# Editing an antibody Fv against ribonuclease VapC3

Target, ribonuclease VapC3: MNCVVDASVAAKWFFEEEHTDEALLLLDIGNELHTPDLLLIEFDSILCKRIRREEISEEEGEVIRDAIRSVPVQSHPSGDLLDAAFYLANRTRRSIYDCIYLALAMLLDGRMVTADRRFYDGVQGGLAEKCLLWVGDLV

Starting Fv, with each chain numbered sequentially: VH: QVQLVQSGAEVKKPGASVKVSCKASGYSFRFSYINWVRQAPGQGLEWMGDIDSKDGKTQYDKKFQGRVTMTRDTSISTAYMELSRLRSDDTAVYYCARQFEDGGLLSGMGVWGQGTTVTVSS VL: DIQMTQSPSFLSASVGDRVTITCRASQGLIRRLAWYQQKPEKAPKRLIYAVSSLESGVPSRFSGSGSGTEFTLTISSLQPEDFATYYCQQSRGTPWTFGQGTKLEIK

All structures and outcomes here were computed, with no measured affinities behind them.

## Step 1: VL I30K

Lysine replaced VL I30, a CDR-L1 residue that rested against D21, L24 and L25 on a target helix. The variant scored far below the incumbent (the best design so far, here the starting Fv) and could not be placed reliably on the target. A charged side chain probably suited the two leucines poorly, even with an aspartate nearby.

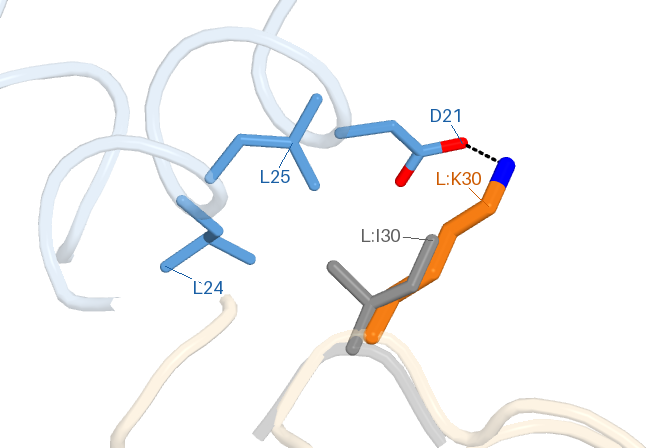
VL I30K beside target D21, L24 and L25, with the old side chain gray, the new one orange and target residues blue. Here and below, any dashes link polar atoms that lie close in one sampled model; the text goes by what most predictions agree on, which may be fewer bonds.

## Step 2: VL R31E

This edit reversed the charge of VL R31, which formed a salt bridge with target D28, lay against target L27 and hydrogen-bonded to its backbone. The result scored far below the incumbent. No dependable complex emerged, plausibly because glutamate would repel D28 and could not donate the hydrogen bond.

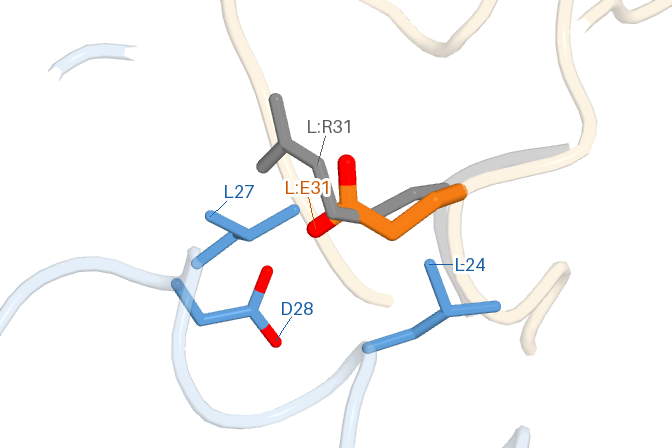
VL R31E overlaid on the earlier pose, near target L24, L27 and D28.

## Step 3: VH E101P/G104K

Two CDR-H3 residues changed together: VH E101 had only grazed target E60, and VH G104 had brushed target W13, F14, E16 and L24. The pair scored above the incumbent and took its place.

VH P101 still hardly reached E60. VH K104 contacted target F14, E16 and T20, making a backbone hydrogen bond with F14 and a salt bridge with E16. Those contacts may have helped, or proline may have stiffened the loop while removing a repulsive charge.

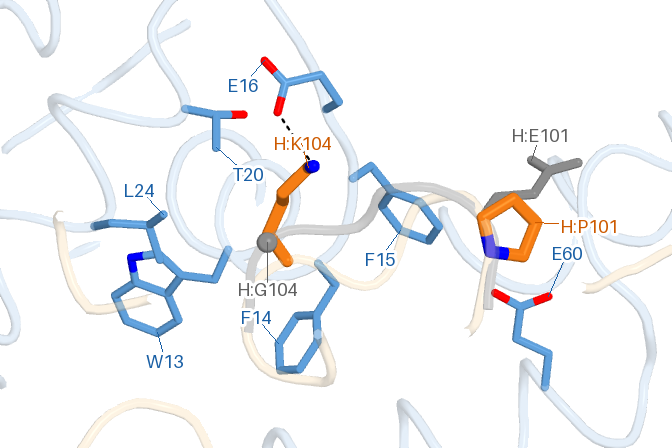
VH E101P/G104K with target residues including F14, E16, T20 and E60.

## Step 4: VH G26L/L106F

Both edits added bulk. VH G26 in CDR-H1 scarcely met target E59, while VH L106 in CDR-H3 nestled against target F14, I64 and A67. This variant scored far below the incumbent, and its placement was uncertain. Phenylalanine may have crowded the hydrophobic patch, or CDR-H1 may have needed glycine's backbone freedom.

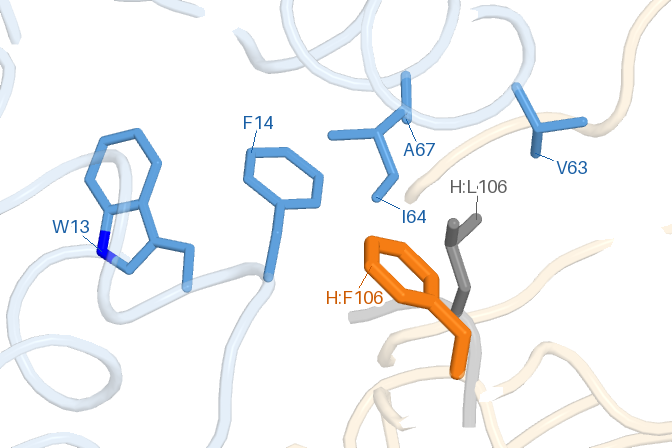
VH L106F among target W13, F14, V63, I64 and A67.

## Step 5: VH R30I/F31L

In CDR-H1, aliphatic residues replaced VH R30, a salt-bridge partner of target E54, and VH F31, which covered the target loop from E54 to S57. The combination scored below the incumbent.

VH I30 made no lasting contact, and VH L31 reached only target I56 and S57. Farther away, target F14 gained a backbone hydrogen bond with VH G103 but lost its packing with VH K104. The missing salt bridge, the reduced loop coverage or both could explain the decline.

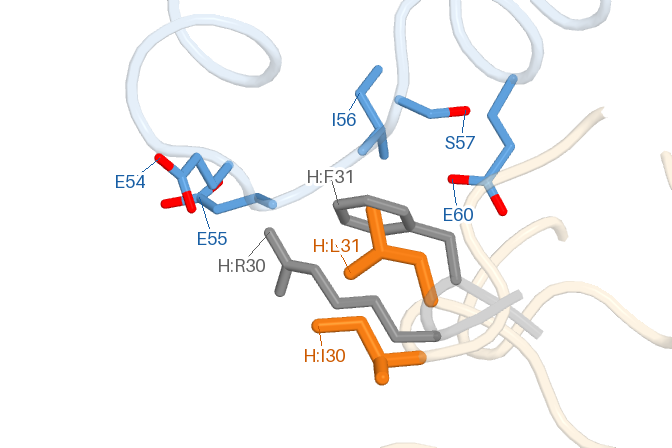
VH R30I/F31L beside target E54, E55, I56 and S57.

## Step 6: VH F100H/VL R31W

Histidine replaced VH F100, which leaned on target E60 and V63, and tryptophan replaced VL R31, the partner of target L27 and D28. Together they scored far below the incumbent, with no trustworthy bound model. Either reduced hydrophobic packing or loss of the salt bridge could have been responsible.

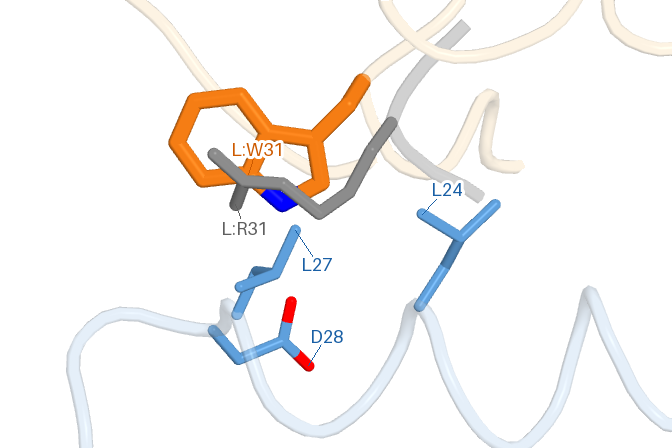
VL R31W near target L24, L27 and D28.

## Step 7: VL I30W/R31G

This step enlarged VL I30, against target D21, L24 and L25, and removed the VL R31 side chain that held target L27 and D28. It scored far below the incumbent and left the binding geometry unresolved. Tryptophan may have been too large for the helix face, and glycine offered nothing to pair with D28.

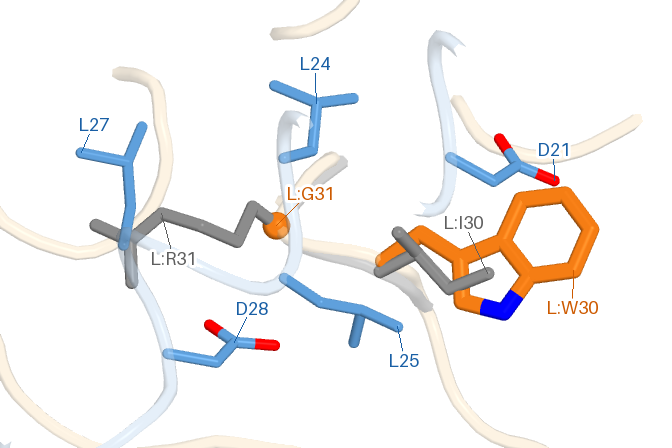
VL I30W/R31G overlaid on the earlier pose, with target D21, L24, L25, L27 and D28.

## Step 8: VH F31D/VL R31G

Aspartate replaced the VH F31 ring along target E54 to S57, while VL R31, beside target L27 and D28, again became glycine. The design scored far below the incumbent. No reliable arrangement was found. An acid next to target E54 and E55 may have added repulsion to the loss of the arginine.

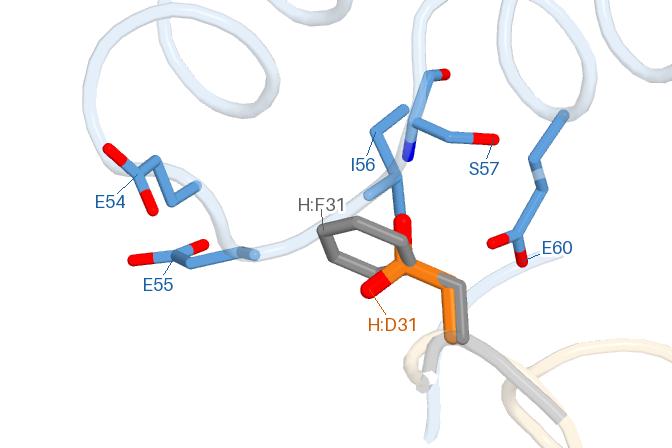
VH F31D overlaid on the earlier pose, beside target E54, E55, I56 and S57.

## Step 9: VH S28L/VL R31Y

VH S28, in glancing contact with target S57, became leucine, and VL R31, bridged to target D28, became tyrosine. These edits scored far below the incumbent and gave no convincing complex. Tyrosine's lack of positive charge was a likely cause, though the VH edit was never tested alone.

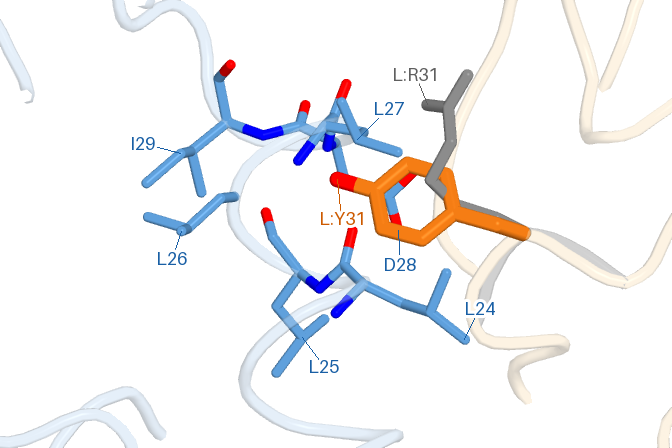
VL R31Y overlaid on the earlier pose, along target L24 to I29.

## Step 10: VH D102S

Serine replaced VH D102, which sat against target F15. Scoring above the incumbent, this variant became the new one, carrying VH E101P/D102S/G104K.

VH S102 kept the F15 contact and hydrogen-bonded to target E60 through both backbone and side chain. VH F100 gained packing with target E59, while VH K104 lost touch with target T20 and VH L106 with target F14. A small, neutral hydrogen-bond donor probably approached E60 more comfortably than another acid could.

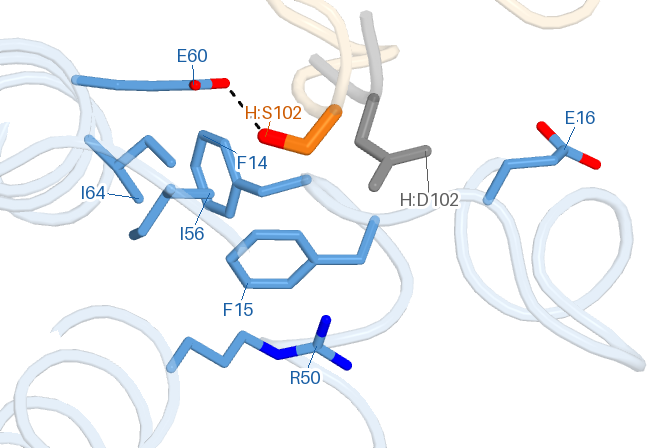
VH D102S with target residues including F15, E16 and E60.

## Step 11: VH S102Y

The new serine, touching target F15 and bonded to target E60, was exchanged for tyrosine. That scored far below the incumbent, and the Fv could not be positioned with confidence. Both residues carry a hydroxyl, so tyrosine's size was the likely problem.

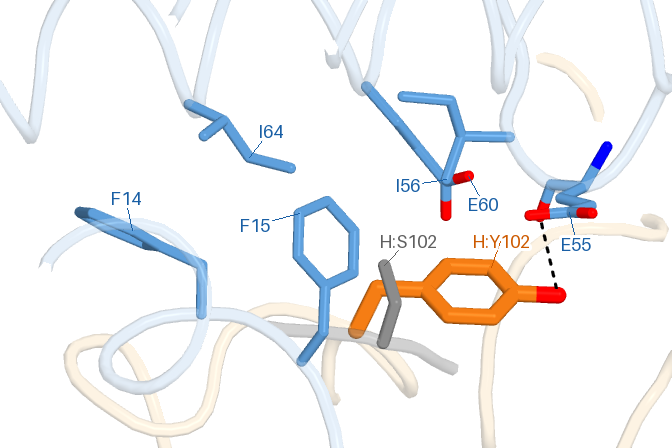
VH S102Y with target residues including F15, I56, E60 and I64.

## Step 12: VL R31N

Asparagine took the place of VL R31, which engaged target D28 and the backbone of target L27. The edit scored below the incumbent.

VL N31 only skimmed target L24, L27 and D28. The salt bridge from VL R32 to target E16 and the backbone bond from VH K104 to target F14 also disappeared, although K104 picked up target F15 and T20. Polarity alone apparently could not replace arginine's reach and charge.

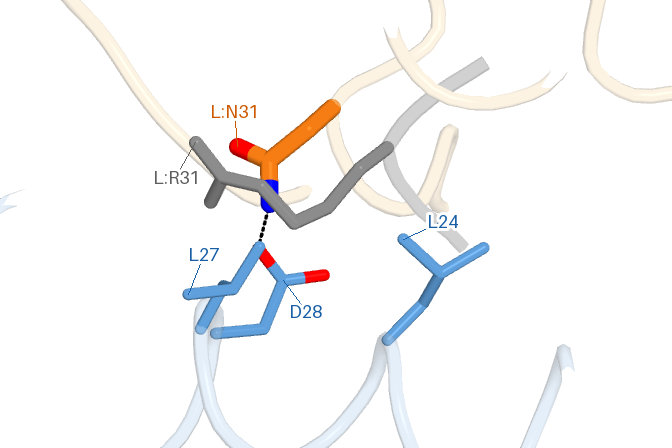
VL R31N near target L24, L27 and D28.

## Step 13: VH F100H

Histidine was now tried alone at VH F100, whose ring spanned E59, E60 and V63 on a target helix. It scored below the incumbent.

VH H100 retained only E60. VH P101 settled against target E60 and VH K104 against target T20, but K104 lost its backbone bond with target F14. The smaller, more polar ring seemed to cover the helix less well. The steeper fall in step 6 suggested that VL R31W had done additional harm, though the incumbents differed.

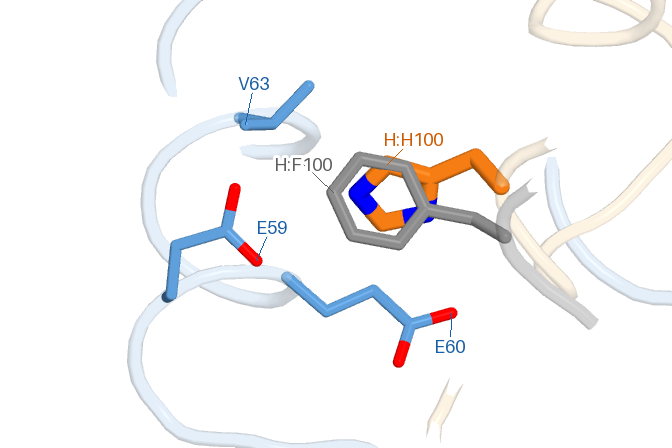
VH F100H beside target E59, E60 and V63.

## Step 14: VH F100Y/K104G

VH F100, on target E59, E60 and V63, received a hydroxyl. VH K104, which touched target E16 and shared a backbone bond with target F14, returned to glycine. The pair scored above the incumbent and was carried forward.

VH Y100 preserved the ring's packing and hydrogen-bonded to E59. The backbones of VH G104 and S102 bonded to target E16, VH P101 met target E60, and VH K54 bonded to the backbone of target E54. The hydroxyl, a more adaptable loop or both may have helped. Lysine at VH 104 was evidently dispensable in this setting.

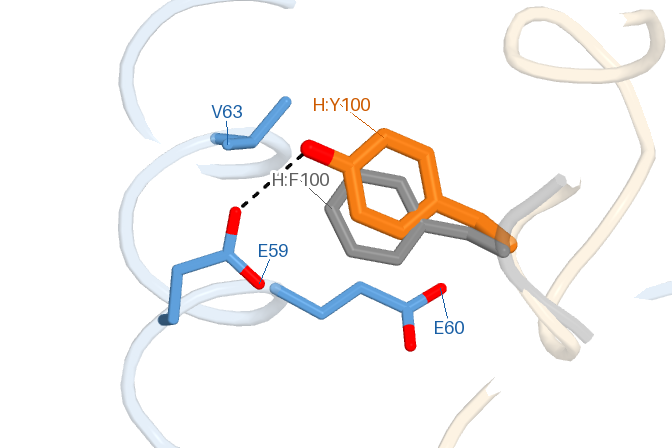
VH F100Y beside target E59, E60 and V63.

## Step 15: VH Y100M/S102Y

Methionine replaced VH Y100, on target E59, E60 and V63, and tyrosine replaced VH S102, which engaged target F15, E16 and E60. The variant scored far below the incumbent.

VH M100 kept E60 and V63 but lost E59. VH Y102 pressed against target F15, E60 and I64 without serine's hydrogen bonds. VH K54 also lost its bond, and VH L106 traded target V63 for A67. Extra bulk apparently could not compensate for the lost polar network, consistent with step 11.

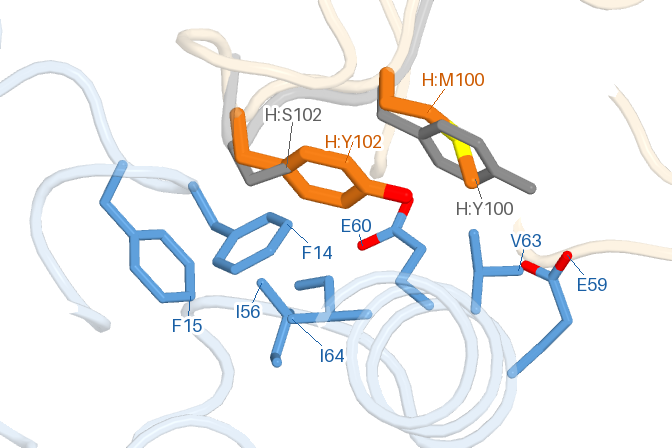
VH Y100M/S102Y with target residues including F15, E59, E60, V63 and I64.

## Step 16: VH K57S

VH K57 in CDR-H2, which had no persistent target contact, was shortened to serine. The variant scored about level with the incumbent, which stayed. Serine did not engage the target either, so the position probably mattered little.

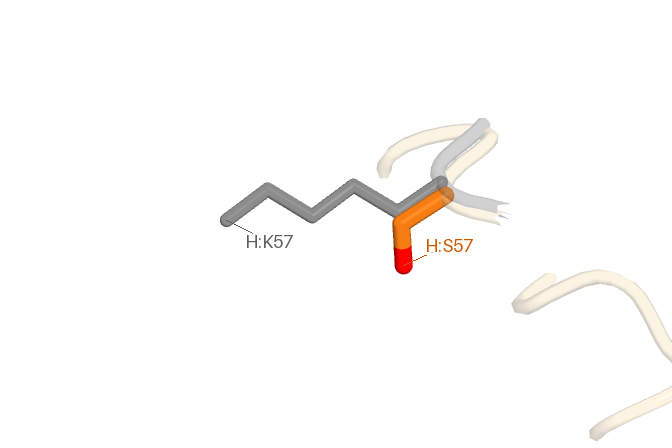
VH K57S, with no target residue near enough to draw.

## Step 17: VL R32K

Lysine replaced VL R32 in CDR-L1, which formed salt bridges with target E16 and D21. The edit scored roughly even with the incumbent and was not kept. VL K32 bridged only to E16, suggesting that the D21 pairing was expendable while a positive charge remained.

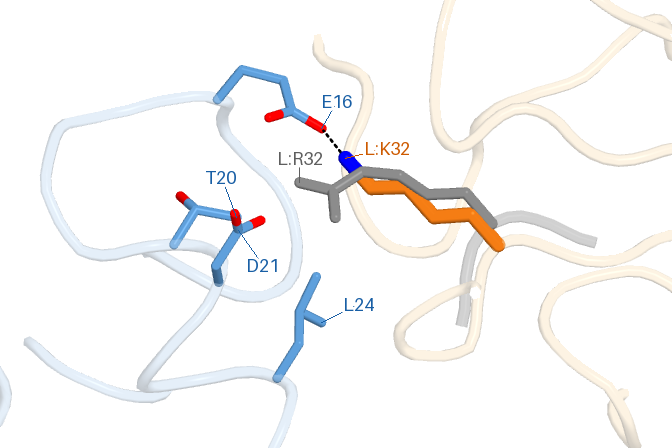
VL R32K near target E16, T20, D21 and L24.

## The final design: VH F100Y/E101P/D102S

The best design came from step 14. It scored far above the start, and its interface was predicted with confidence.

Final sequence: VH: QVQLVQSGAEVKKPGASVKVSCKASGYSFRFSYINWVRQAPGQGLEWMGDIDSKDGKTQYDKKFQGRVTMTRDTSISTAYMELSRLRSDDTAVYYCARQYPSGGLLSGMGVWGQGTTVTVSS VL: DIQMTQSPSFLSASVGDRVTITCRASQGLIRRLAWYQQKPEKAPKRLIYAVSSLESGVPSRFSGSGSGTEFTLTISSLQPEDFATYYCQQSRGTPWTFGQGTKLEIK

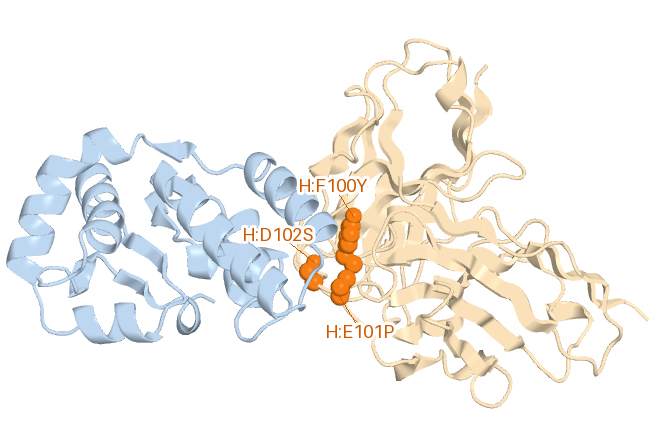
The whole final complex, with the target pale blue, the binder pale orange and side chains that differ from the start as orange spheres.

## What VapC3 wants from a binder

The predictions favored hydrophobic packing surrounded by partners for the target's acids. In CDR-H3, that meant a large aromatic ring at VH 100, tyrosine in the best design, over target E59, E60 and V63, and a small, neutral donor at VH 102 for E60. VH P101 and G104 accompanied them, though neither was tested alone. VH L105 and L106 covered the hydrophobic surface formed by target W13, F14, L24, L27, V63 and I64.

In CDR-L1, the models preferred isoleucine at VL 30 and arginine at VL 31 facing target D28, and accepted either arginine or lysine at VL 32. In CDR-H1, they favored keeping VH R30 and F31 together against the target loop from E54 to S57. VH R98 and VL R92, never edited, supplied salt bridges to target E59 and D21, respectively.

For predicted binding, the changes to avoid were acids facing target acids, lysine at VL 30, loss of arginine at VL 31, a smaller polar ring at VH 100 and bulk at VH 102.